Engineer: The target is a bifunctional nucleotide hexosamine acetyltransferase / isomerase from Pseudomonadota, possibly just one domain of it.

Target sequence: MIHPEAAIHPQALVDGVAIGARTVVWQFATVILGTRIGEDCSVGASAVLSGPRFGNRCKISSGVVMGPGFWVGDDVFVGPNVVLANDMWPEVSTEGYDDARLRGGKRFAVVIEDGVSIGANAVVLPGVRVGKGSVIAAGAVVDRNVPDGFLFRRNGYLSEVPQDRRQKRMRLVDQC

Starting design, a 71-residue minibinder: SRARYRAIADEYARGFGLTDPQVQRILEPVVNAFAKVSAGLDPELQRVLDREYGNLVAHILRGLREEREAS

The predicted pose of the binder on its target:
Amino acid sequence: MIHPEAAIHPQALVDGVAIGARTVVWQFATVILGTRIGEDCSVGASAVLSGPRFGNRCKISSGVVMGPGFWVGDDVFVGPNVVLANDMWPEVSTEGYDDARLRGGKRFAVVIEDGVSIGANAVVLPGVRVGKGSVIAAGAVVDRNVPDGFLFRRNGYLSEVPQDRRQKRMRLVDQC
Amino acid sequence: SRARYRAIADEYARGFGLTDPQVQRILEPVVNAFAKVSAGLDPELQRVLDREYGNLVAHILRGLREEREAS
């Protein structure tokens, strides 16, 4: 269900998805297989979104690759070429991929809370929750939960995000 | 490594019967992203990434095949 006010580039592939008002999908992006995107988002050129769910006002940069099993909140920035891992089983010869379980289930492989910023070329591994307003450094491999308002450094160390940036990322929408 | 990820994607695409240029265009950013993030990973994390890569490529190809068969 693609809102009439969404702007889909003619060279993008968009099929079997839900896209909200004023969201823009740029050239050569692929948005397929049950992906859900809210309002006022942007999907960068050549991004591949196959099953994730996004809230509102997210910016998904060029070359981002996301599979199913991602729940992403509002006001999230996903930097270029970010890869999000989601499935542990080989699927070439099996029945195993279950899009209905990922879309209709209560389990998500990864949760990215409101106001998170993910730097270029980062990897987020399955089973991770990235807390509200957190920042993932460029090139980081996120292999564990990140508390609200923390910076996950490339070397894996955590430190608090500077207070002024953290306040901006902790939005009122999470009060609902 | 980009060459390795490309070879794996091509093998999957052949297995699904989806070797046309449109499919190659769709998979190219996947190859590029995984190649970039795989640089410098320790062997255990590399194995995890490779498994997830294969699963994602197969997931995309399966979905594209189903869409074409439904048309």

Where is the site?

Analyst: It spans short strands and neighboring loops of the target, from Leu13 to Asp143, mixing nonpolar, polar and acidic side chains. All structures and outcomes here are predictions from a structural model, plausible but not verified by measurement.

Engineer: The first mutant combines V30A and V37A in the binder's second helix. What happens?

Analyst: The pair is computed to be unfavorable. Both replacements trim nonpolar side chains, but neither the start nor this mutant settles reliably on the target, so contacts cannot explain the result or apportion it.

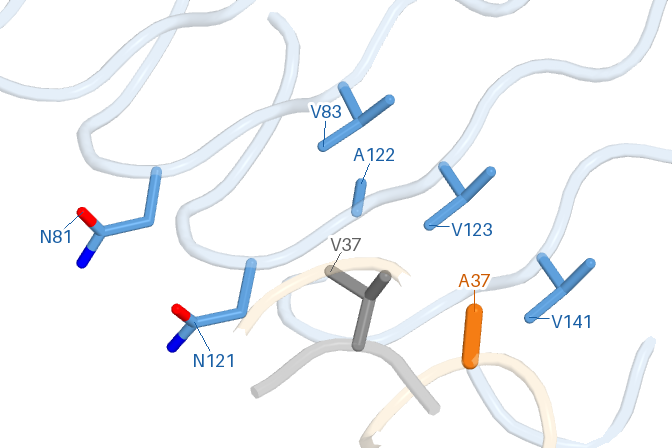
The V37A replacement near target Val83, Asn121 and Val123, with the old side chain gray, the new one orange and target residues blue. Here and below, any dashes link polar atoms that lie close in one sampled model; a bond that most other predictions lack is treated as absent in the text.

Engineer: What about L56A, in the third helix?

Analyst: That is also computed to be unfavorable. Alanine offers less nonpolar surface than leucine, though with the binder's placement still uncertain, no particular contact can be blamed. The start remains the best design so far.

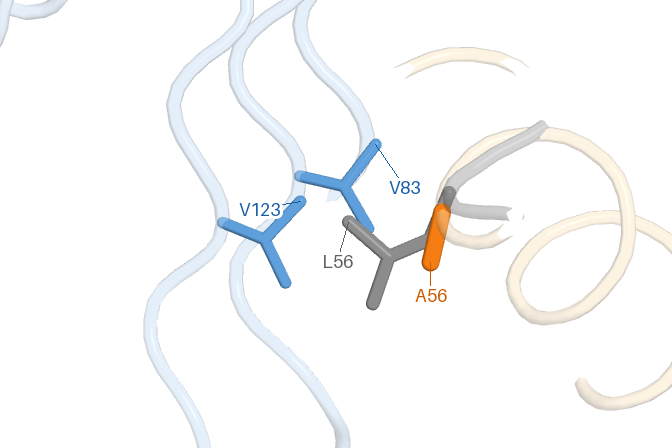
L56A near target Val83 and Val123, with the old binder laid onto the new pose.

Engineer: And E52Q, in the same helix?

Analyst: This replacement is computed to be favorable, making it the best design so far. With Glu52 the binder has no dependable position. Gln52 rests against target Ala85 and Pro126 and hydrogen-bonds to the backbone of target Asn86 and Asp87. A neutral amide can donate hydrogen bonds, which a carboxylate cannot, and probably sits more comfortably beside an aspartate.

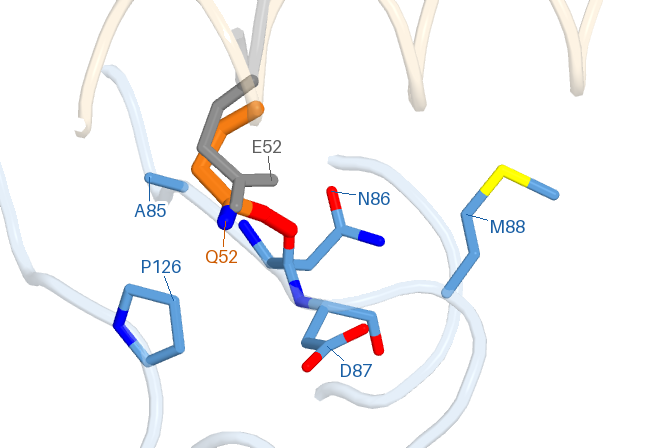
E52Q among target Ala85, Asn86, Asp87 and Pro126.

Engineer: With Gln52 kept, how does I26L fare?

Analyst: It is computed to be unfavorable. In the second helix, binder Ile26 touches target Leu13 and Thr30, whereas leucine keeps only Thr30. The two side chains are the same size, so the position of the branch seems to matter.

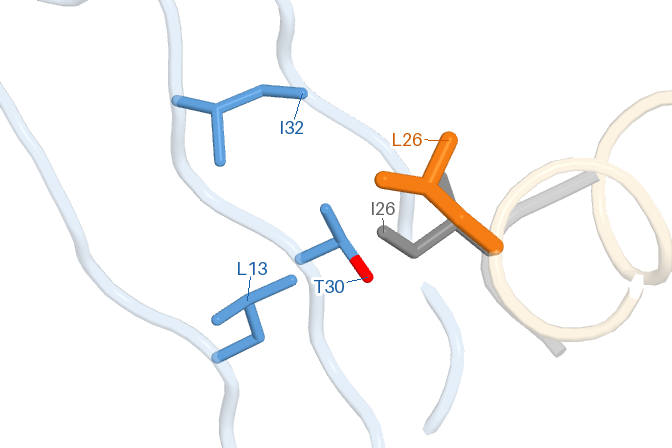
I26L beside target Leu13, Thr30 and Ile32.

Engineer: Farther along that helix, what does K36H do?

Analyst: The change is computed to be unfavorable. Binder Lys36 lies against target Asn81 and Asn121, while histidine only grazes Asn81. A long, flexible chain probably follows this polar surface better than a short one ending in a rigid ring.

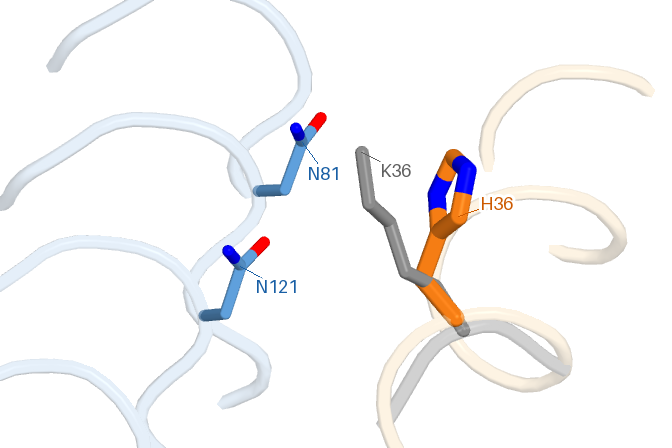
K36H next to target Asn81 and Asn121.

Engineer: What about A33Q, a turn earlier?

Analyst: It is computed to be unfavorable. Binder Ala33 touches target Val65. Glutamine keeps that, reaches target Gly63 and Asn81, and hydrogen-bonds to the latter, while binder His59 gains target Leu33. However, binder Lys36, Val37 and Gln52 lose target Asn81, Asn121 and Pro126, respectively. The larger side chain appears to make its contacts at the expense of others.

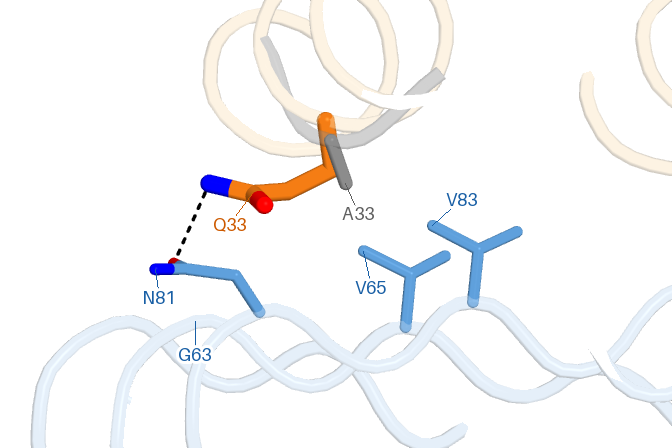
A33Q with target Gly63, Val65, Asn81 and Val83.

Engineer: How does E67Y, late in the third helix, compare?

Analyst: It is computed to be about neutral, so it is not kept. Binder Glu67 touches target Leu33 but lies near the like-charged target Asp15. Tyrosine removes that charge and leans on Asp15 instead of Leu33, which binder His59 picks up. The gains and losses may simply cancel.

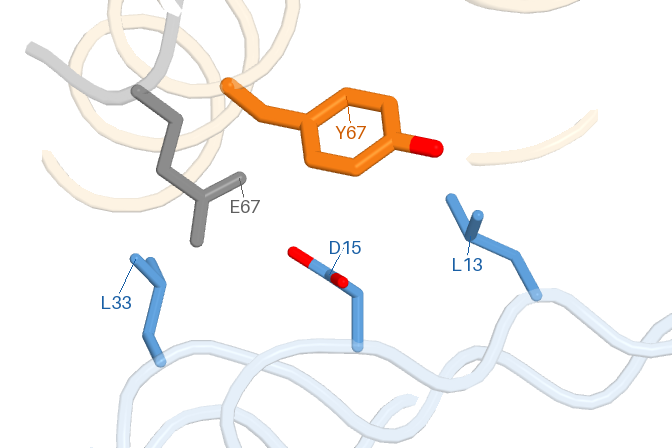
E67Y near target Leu13, Asp15 and Leu33.

Engineer: And L45R, at the other end of that helix?

Analyst: Arginine there is computed to be favorable. Binder Leu45 only brushes target Leu125 and Val141. Arg45 lies against Val141 and forms a salt bridge with target Asp143, so its long stem and charged tip both seem to find suitable partners. The best design so far now carries E52Q and L45R.

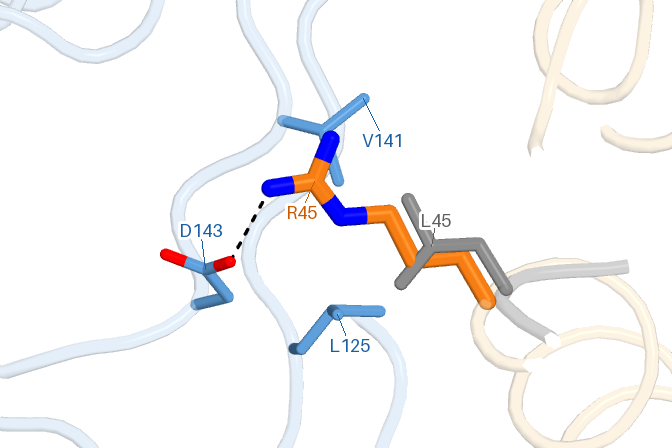
L45R beside target Leu125, Val141 and Asp143.

Engineer: What does L56K do on that background?

Analyst: It is computed to be strongly unfavorable. Binder Leu56 makes only light contact with target Val65 and Gly67, yet with lysine the binder no longer takes a reliable position. Since alanine also fared worse, a bulky nonpolar residue may be needed here, perhaps partly to support the binder's own fold.

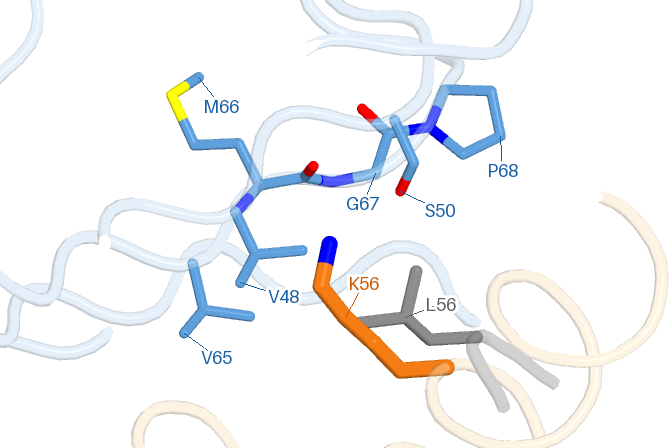
L56K near target Val48, Ser50, Val65 and Gly67.

Engineer: What about L41E, in the loop between the second and third helices?

Analyst: That mutant is computed to be highly unfavorable. Binder Leu41 just grazes target Val141, and glutamate holds no lasting contact. Binder Lys36 and Val37 also both lose target Asn121. So faint a contact hardly explains the size of the loss; the leucine may help hold the end of the second helix in place.

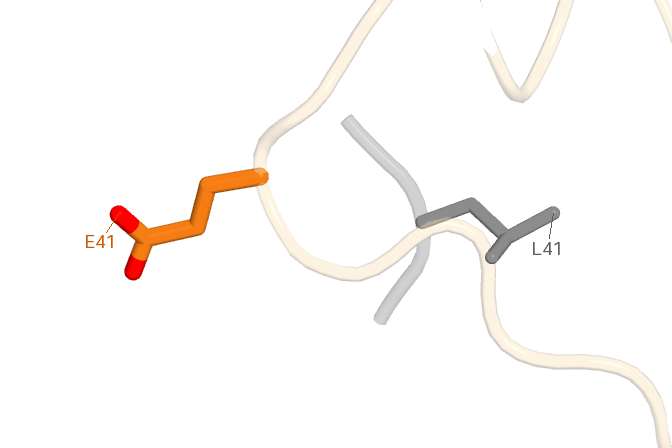
L41E, with the old binder laid onto the new pose and no target residue close enough to draw.

Engineer: And R51N, in the third helix?

Analyst: The replacement is computed to be unfavorable. Binder Arg51 lightly touches target Asp87, while asparagine makes no persistent contact, and binder Glu67 loses target Leu33. Giving up both reach and a positive charge near an aspartate is a plausible cause.

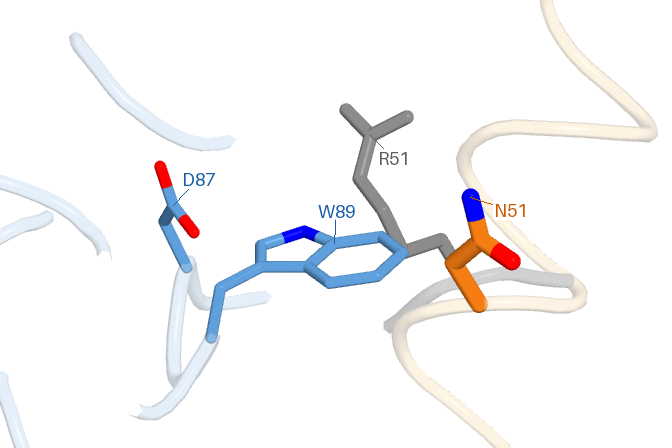
R51N near target Asp87 and Trp89.

Engineer: How does V30E fare, in the middle of the second helix?

Analyst: It is computed to be sharply unfavorable. Binder Val30 nestles against target Val48 and Val65, and with glutamate the model cannot place the binder with any certainty. Burying a carboxylate against valines is likely costly. The earlier alanine result fits a need for nonpolar bulk, although V37A accompanied it.

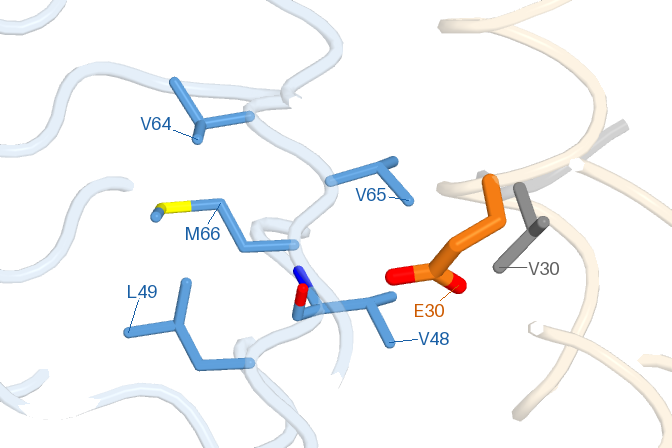
V30E near target Val48 and Val65, with the mutant laid onto the earlier design's pose.

Engineer: What happens with E67F?

Analyst: Phenylalanine is computed to be unfavorable. It trades the glutamate's contact with target Leu33 for target Leu13 and Asp15. Binder Ile60 gains target Val48, but binder Ile26 loses target Leu13 and binder Ala33 loses target Val65. Taken with tyrosine, this suggests that swapping the charge for an aromatic ring brings no net benefit.

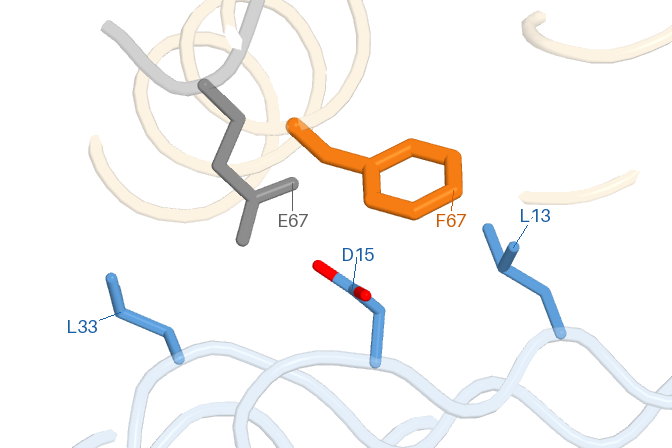
E67F with target Leu13, Asp15 and Leu33.

Engineer: And P29N, in the second helix, together with E67Q?

Analyst: The combination is computed to be strongly favorable and becomes the best design so far. Binder Pro29 touches target Ser46 and Val48; asparagine gives up Val48 but stays against Ser46 and hydrogen-bonds to its backbone. Binder Gln67 keeps target Leu33, unlike either ring, without a negative charge near target Asp15. Elsewhere, binder Gln22 takes over target Leu13 from binder Ile26, and binder Lys36 loses target Asn121. Removing a helical proline may also help, but neither replacement appears alone, so the credit cannot be divided.

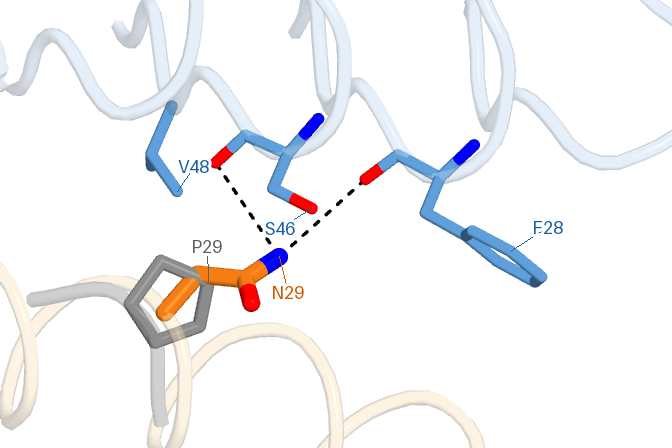
P29N beside target Phe28, Ser46 and Val48.

Engineer: What does Y53H do to that design?

Analyst: Its effect is computed to be negligible, and it is not carried forward. Neither ring at this third-helix position keeps in contact with the target. Binder Gln52 loses target Pro126, with little apparent consequence.

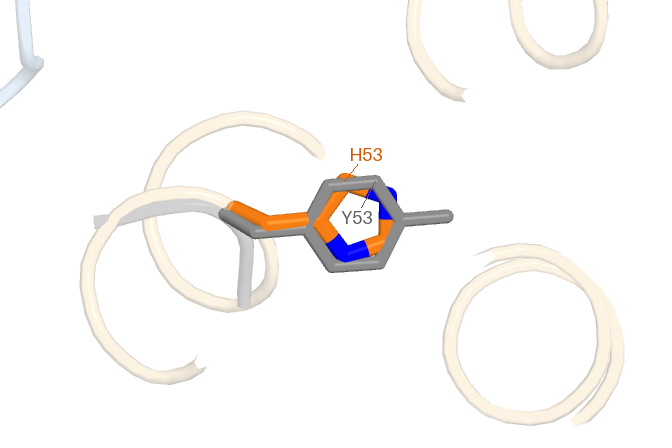
Y53H, with no target residue close enough to draw.

Engineer: Which design is best overall?

Analyst: The one carrying P29N, L45R, E52Q and E67Q. It is computed to be far more favorable than the start, with a confidently predicted interface.

Final sequence: SRARYRAIADEYARGFGLTDPQVQRILENVVNAFAKVSAGLDPERQRVLDRQYGNLVAHILRGLREQREAS

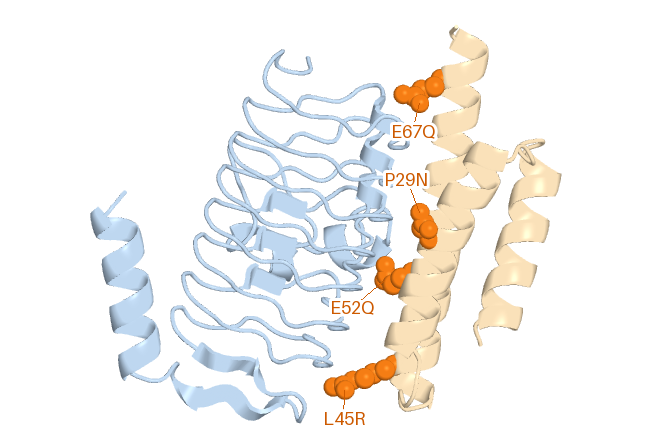
The whole final complex, with the target pale blue, the binder pale orange and the side chains that differ from the start as orange spheres.

Engineer: So what does this target want from a binder?

Analyst: The predictions favor a nonpolar helical face, with binder Ile26, Val30, a small Ala33, Phe34 and Val37 covering target Thr30, Val48, Val65, Val83 and Val123. Around it, they favor long, basic side chains: binder Lys36 at target Asn81, binder Arg45 at target Asp143 and binder Arg51, which ends up against target Trp89. Neutral amides suit binder position 52, by target Ala85 and Pro126, and, as a pair, positions 29 and 67. Binder His59 hydrogen-bonds to target Ser50, though no mutant tests it.

The predictions also favor keeping binder Leu41 and Leu56, despite their light contacts. They argue most strongly against glutamate at binder positions 30 and 41 and lysine at 56, and also against added bulk at 33, shorter side chains at 36 and 51, leucine at 26 and phenylalanine at 67.